Antibody mutations against a bacterial HigA antidote protein

The target was a bacterial HigA family addiction module antidote protein: MVRIPTHRQPTPPGEMLLEEFLLPMSITQRQLADAIHVPYQRINEIVNGRRGITPATALRLAKFFEVSPDFWMNLQLRWDLYQAQQSESHGLQNNKKQGACPHRQNSKWQFW

The starting design was an antibody Fv: VH: QVQLVQSGAEVKKPGASVKVSCRASGYTFTSHGLHWVRQAPGQGLEWMGWSFPKDGRANYTQKFQGRVTLTTDTSINTAYMELSRLRPDDTAVYYCARFRIYGDDDDDKNPWGQGTLVTVSS VL: QSVLTQPPSASGSPGQSVTISCTGTSNMTDYIVFLSWYQHHPGKAPKLMIYEVSKRPSGVPDRFSGSKSGNTASLTVSGLQAEDEADYYCNSLYKPYTWVFGGGTKLTVL

Modelled complex:
């Protein structure tokens, strides 16, 4: 189960790519794009937060960096859920959790 | 101007350790990986590892695992390479280098330190 | 050590062209884009001459050029001059997080 941090923003996937991989290794966005056979624009947009990591891109990054594709997809999932939680906060407050299975009481259904 | 200035030459005995410093100036120290390369007499260049000043991560070739420690002190913009259990074949000139710069205004810059001769002899 | 293979020496007369090869192991095809060439004169720090296979840094004469074919990169020095006499090293990423140098080529100007 993916947990969404309630007190801090999760790391954006593009920030993780830039700060944890590209900068320490001294490789450029253009070199990475060429090495994994994607357009430079895609890597640049990911790094700058304008594009998410798709499963196809996650597979290419995982192969190149020798990490699981799940690493990249979980980063993206956490980011997307956090952003959705922030933008949907009022709607979620109005959306009640269904607590128990419906049961009959006096031939009427009850819901929690 | 981007510069890497290293500490002076060292003479050590086998079994000792050496710590070479590399002081950076002219760029944001925490934003770039710093690499260490050595050249033994009569030999070619040998990449040893990198360190990342922002968070202190480092990576080394298998040859140096367990003997090399790459650290940084961001308060004085200085990186260190410590090599332990020295052997005579560790005699070399040791360089720090910022390999190709990530970013538009630094793309073409590849500064190297002046080199530090470490001599290991009995 | 044999990850990047260079000839141990090369030579040419002033004004001629010389090409130095750097051949990676067969698994280097995806890493060749990281390949650089360094010039190293005795007593000095290495100097970057070519990066990303074929690009020249500012201040490097255009008589230095780079190319690739498959897993082999080439450095060509045209219009050979006496100061080009040096050791030349190729350098590349060859697996995640790890860089390697070729064995070096001693270029002699006759």

All structures and outcomes here were computed, with each effect obtained by comparing predicted interfaces rather than by experiment. H: and L: mark the binder's heavy and light chains, each numbered sequentially, and unprefixed residues belong to the target.

The site ran from the acidic E19 and E20, through the nonpolar L23, P24 and M25, across a loop at S26 to T28, and on to helical patches around Q31, A35 and F64. The heavy chain initially covered mainly E19 to S26, and the light chain much of the rest.

1. The opening round changed S to R at position H:31, G to D at H:33, F to P at H:52 and Y to F at L:97. It ranked far worse than the start, with no reliable pose. H:G33 had made a backbone hydrogen bond to L23, which H:S31 only grazed. H:F52 had covered L23 and P24, and L:Y97 had covered F21 and M25. New charges beside a nonpolar patch may have hurt, as may the loss of a ring.

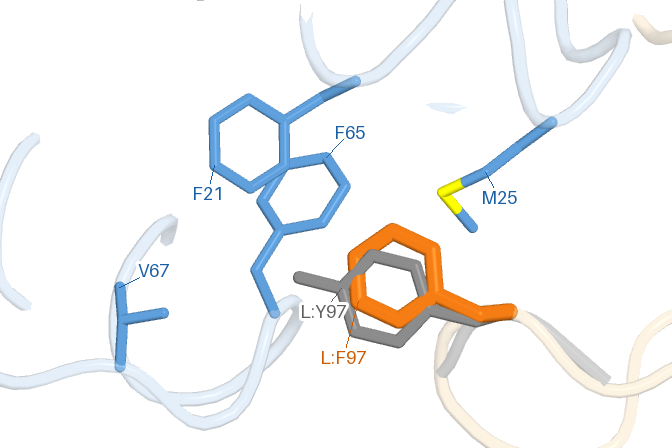
Y to F at L:97 is overlaid on the earlier pose near F21, M25 and F65, with the old side chain gray, the new one orange and target residues blue. These views use one predicted model apiece and draw its polar contacts as dashes; the text goes by what most predictions agree on, which may be fewer bonds.

2. Next came F to K at position H:52, R to I at H:57 and E to R at L:52. The calculation disfavored them, and the binding mode became uncertain. Lysine was probably a poor substitute for a ring lying on L23 and P24. Isoleucine could not reproduce the salt bridge from H:R57 to E20, and the charge reversal at L:52 replaced a hydrogen-bond partner of T28.

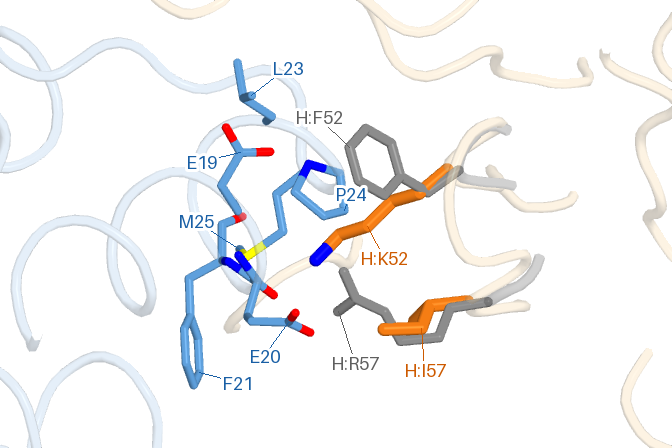
F to K at H:52 and R to I at H:57 are overlaid on the earlier pose near E20, L23 and P24.

3. Changing S to A at position H:31, D to Y at H:55 and R to P at H:57 was predicted to be damaging. No dependable pose emerged. Tyrosine removed a negative charge close to E20, but proline removed the arginine that paired with it and might also have strained CDR-H2.

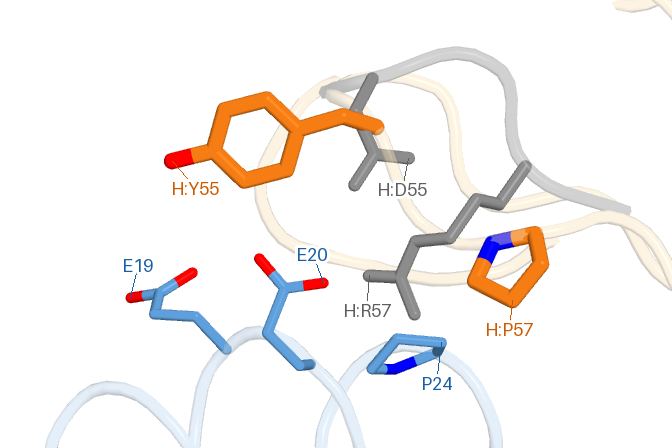
D to Y at H:55 and R to P at H:57 are superimposed on the earlier pose beside E19, E20 and P24.

4. This round combined H to Q at position H:35, R to N at H:57, F to Q at L:34 and L to I at L:93. It ranked much worse, and the antibody could not be placed with confidence. H:H35 had hydrogen-bonded to S26, H:R57 had engaged E20, and L:L93 had rested on M25. L:F34 had spanned I27, Q31, A35 and F64, a largely nonpolar surface that glutamine probably suited less well.

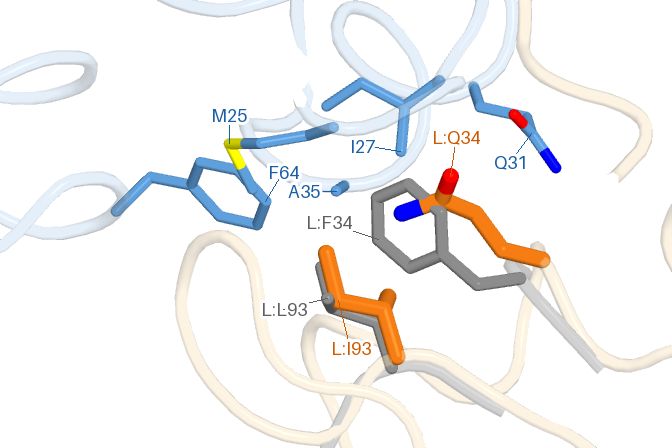
F to Q at L:34 and L to I at L:93 are laid over the earlier pose near M25, I27, A35 and F64.

5. A lone mutation, D to Y at position H:108, was predicted to be advantageous, and this design became the incumbent. Neither residue at this CDR-H3 position touched the target consistently, although L:Y31 gained a hydrogen bond to the F64 backbone. The contacts did not explain the benefit, which may have come indirectly from reshaping a very acidic loop.

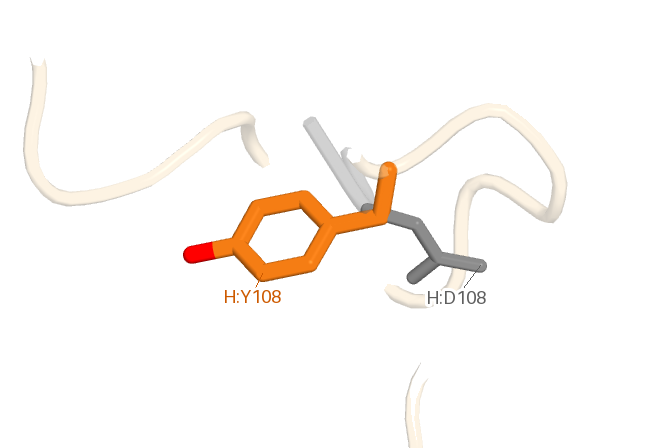
D to Y at H:108 is shown with the old binder laid onto the new pose and no target residue close enough to draw.

6. Y to Q at position L:97, also made alone, was strongly disfavored against the new incumbent. The tyrosine in CDR-L3 had lain against M25 and hydrogen-bonded to the E20 backbone, whereas glutamine left the pose unresolved. Since glutamine can also form hydrogen bonds, the result suggested that the size and shape of the ring mattered.

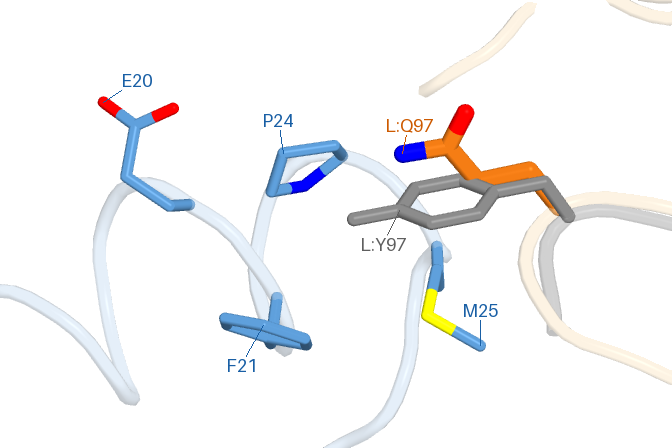
Y to Q at L:97 appears with E20, F21, P24 and M25.

7. The mutations R to A at position H:57, Y to N at H:102, G to E at H:103 and F to I at L:34 were predicted to be tolerated, ranking about level, so the incumbent stayed. H:A57 gave up E20, H:N102 gave up L23, and L:I34 kept Q31 and F64 but lost I27 and A35. Meanwhile, H:E103 reached T28 and Q29 and hydrogen-bonded to the Q29 backbone. Gains may have offset losses, and the H:57 salt bridge was evidently dispensable in this combination.

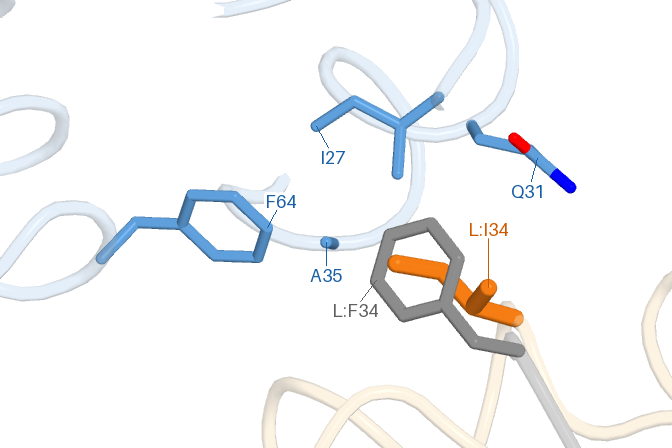
F to I at L:34 is drawn among I27, Q31, A35 and F64.

8. A variant with G to S at position H:33, Y to P at H:102 and Y to V at L:31 ranked worse. The serine gained hydrogen bonds to S26 and the P24 backbone. However, H:P102 touched T28 instead of L23, and L:V31 lost both the packing and the hydrogen bond that tyrosine had made with F64. The missing rings plausibly outweighed the new polar contacts.

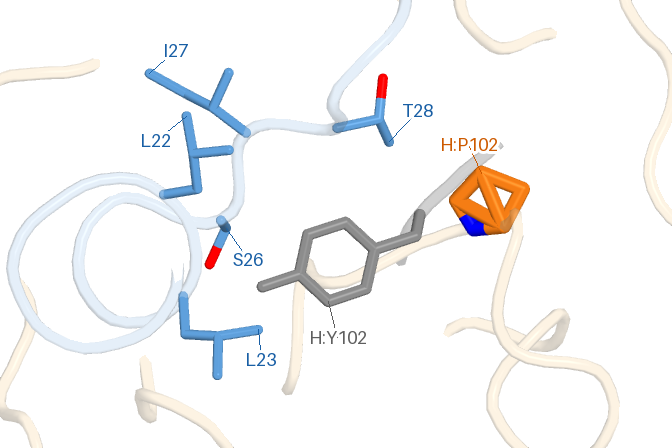
Y to P at H:102 is shown near L23, S26 and T28.

9. The following round made F to L at position H:52, A to T at H:58, D to F at L:30 and P to V at L:96. The calculation heavily disfavored it and found no convincing pose. H:A58 and L:D30 had made little or no contact, but H:F52 had sat on P24, and L:P96 had fitted against M25, F65 and E66. Both replacements there were nonpolar, hinting that shape mattered beyond hydrophobicity.

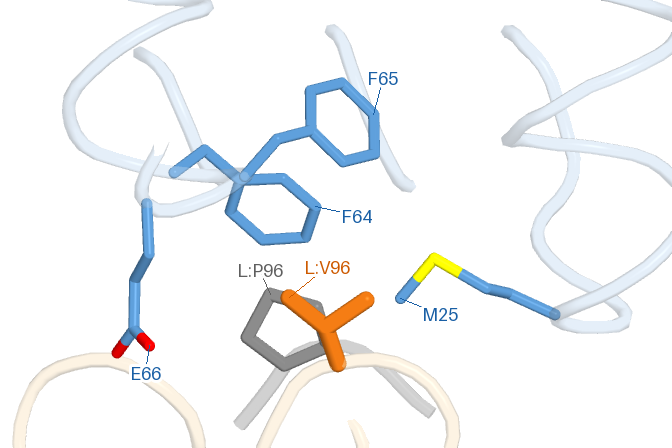
P to V at L:96 is drawn with M25, F64, F65 and E66.

10. G to H at position H:103, L to T at L:93 and P to G at L:96 together ranked far worse. The complex again lacked a trustworthy pose. H:G103 had merely brushed T28. Threonine offered I27 less nonpolar surface than leucine had, and glycine removed the proline ring, perhaps loosening CDR-L3.

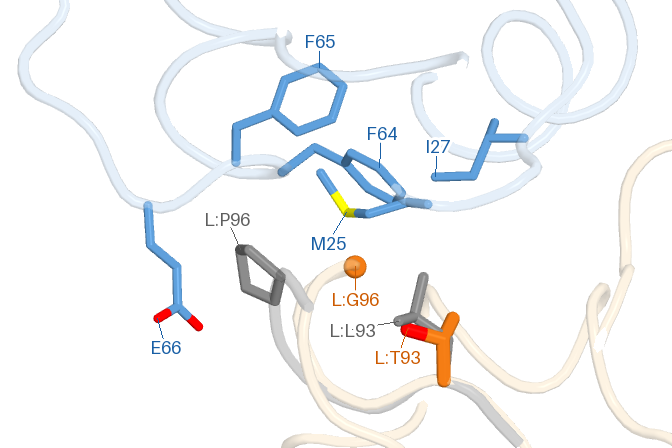
P to G at L:96 and L to T at L:93 are overlaid on the earlier pose near M25, I27, F65 and E66.

11. Another set paired R to M at position H:57 and Y to H at H:102 with F to R at L:34 and P to Y at L:96. It was predicted to be severely damaging, and its placement was unclear. The mutations disturbed residues facing E20, L23, F64 and F65 at once. Arginine beside the nonpolar I27 and F64 was one suspect, and the loss of proline another.

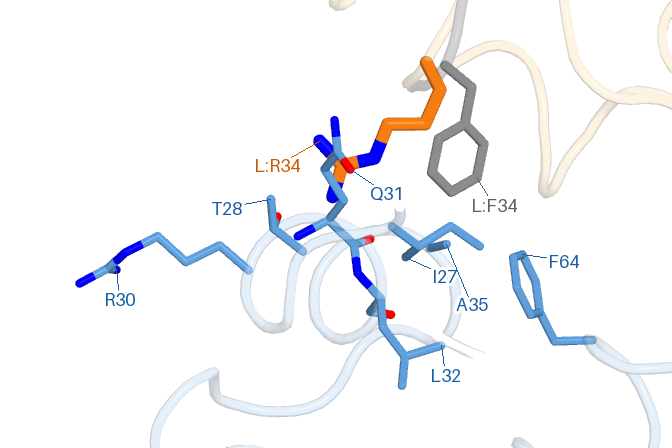
F to R at L:34 is superimposed on the earlier pose near I27, Q31, A35 and F64.

12. With K to R at position H:54, Y to K at L:31, L to Y at L:93 and Y to F at L:97, the design ranked far below the incumbent. Yet H:R54 formed salt bridges with E19 and E20, L:K31 formed one with E66, and L:Y93 touched M25, I27 and F64. L:K31 lost tyrosine's hold on F64, while L:F97 kept M25 but lost the hydrogen bond to E20. Exposed salt bridges may have been poor compensation, though the contacts did not readily explain so large a drop.

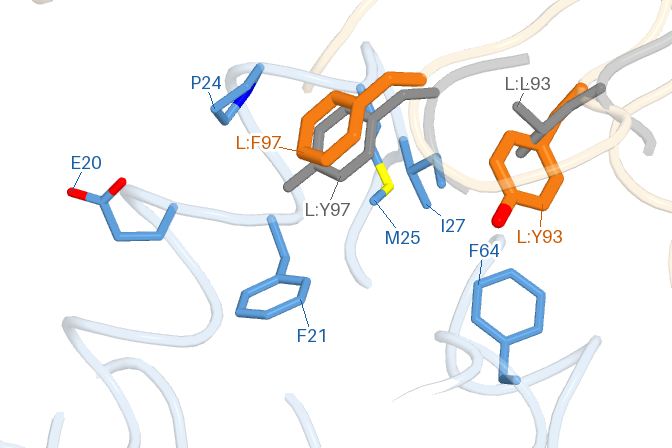
Y to F at L:97 and L to Y at L:93 appear with E20, M25, I27 and F64.

13. The calculation was next given D to N at position H:55, I to G at H:101 and G to D at H:103. It favored them, and all were carried forward. Aspartate at H:55 had placed a like charge near E20, whereas neutral asparagine hydrogen-bonded to it. That offered a plausible reason, although the mutation was never tested alone. Neither new CDR-H3 residue made steady contact. L:Y31 and L:Y97 lost their hydrogen bonds to the target backbone, so those bonds appeared nonessential.

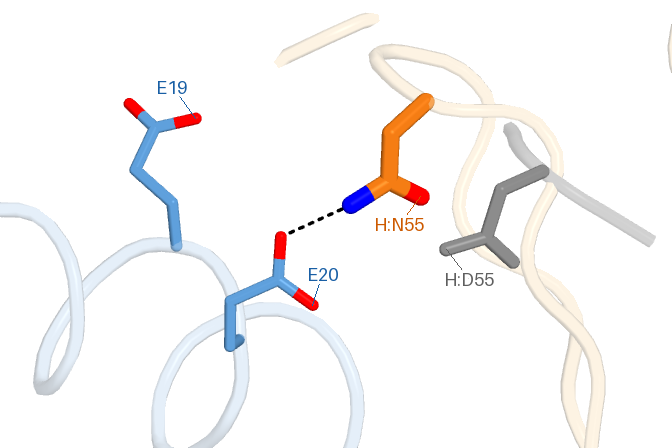
D to N at H:55 is shown beside E19 and E20.

14. G to S at position H:33, F to W at H:99, R to P at H:100 and L to I at L:35 ranked better than that incumbent and were kept. Serine exchanged glycine's backbone bond to L23 for a hydrogen bond to the P24 backbone. The larger tryptophan settled against S26, which phenylalanine had only skimmed. H:P100 and L:I35 had no lasting contact, but elsewhere L:Y97 gained packing and a backbone hydrogen bond at F65. A closer fit around S26 may have helped, but credit belonged to the set, especially as H:S33 had also appeared in the disfavored round 8.

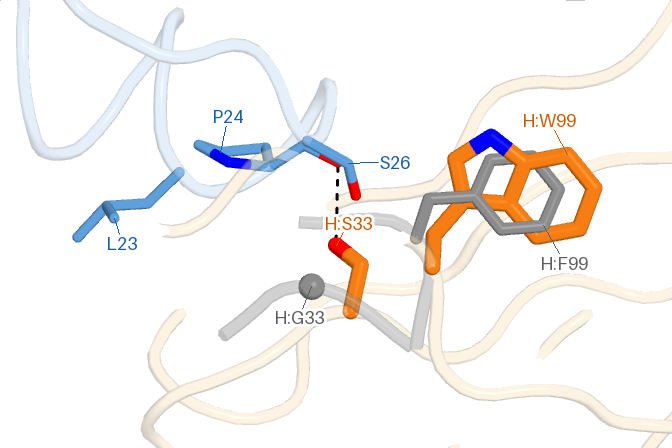
G to S at H:33 and F to W at H:99 are drawn with L23, P24 and S26.

The best design carried the mutations of rounds 5, 13 and 14 and ranked far better than the start, with a confidently predicted interface: VH: QVQLVQSGAEVKKPGASVKVSCRASGYTFTSHSLHWVRQAPGQGLEWMGWSFPKNGRANYTQKFQGRVTLTTDTSINTAYMELSRLRPDDTAVYYCARWPGYDDDDDYKNPWGQGTLVTVSS VL: QSVLTQPPSASGSPGQSVTISCTGTSNMTDYIVFISWYQHHPGKAPKLMIYEVSKRPSGVPDRFSGSKSGNTASLTVSGLQAEDEADYYCNSLYKPYTWVFGGGTKLTVL

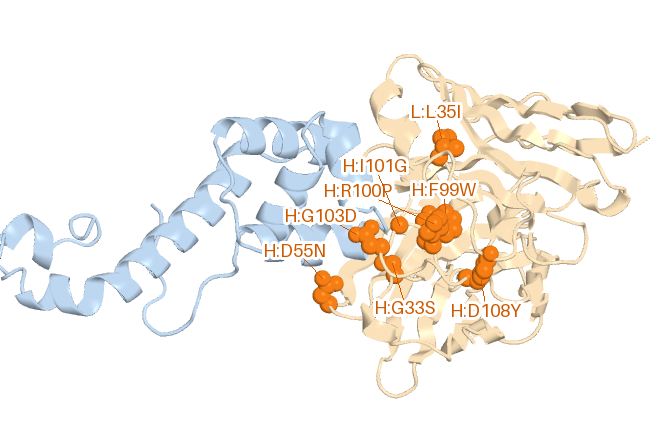
The final complex shows the target in pale blue, the binder in pale orange and the side chains changed from the start as orange spheres.

Taken together, the predictions favored rings over this target's nonpolar surface: H:W50 and H:F52 on L23 to M25, L:Y31 and L:F34 on F64, and L:Y97 on F21, M25 and F65, with L:L93 and L:W99 against I27. Around P24 and S26, the preferred design combined hydrogen bonding from H:S33, H:H35 and H:Y102 with the bulk of H:W99. At E19 and E20, it used positive or neutral donors, namely H:K54, H:N55 and H:R57, although the arginine could be spared in one combination.

The predictions argued against an acid beside E20, polar or charged replacements for the contacting rings, and trading aromatic packing for extra salt bridges. Every variant that altered H:F52, L:Y31, L:L93, L:P96 or L:Y97 ranked worse. Of these, only L:Y97 was tested alone, making its tyrosine the best-supported residue to preserve.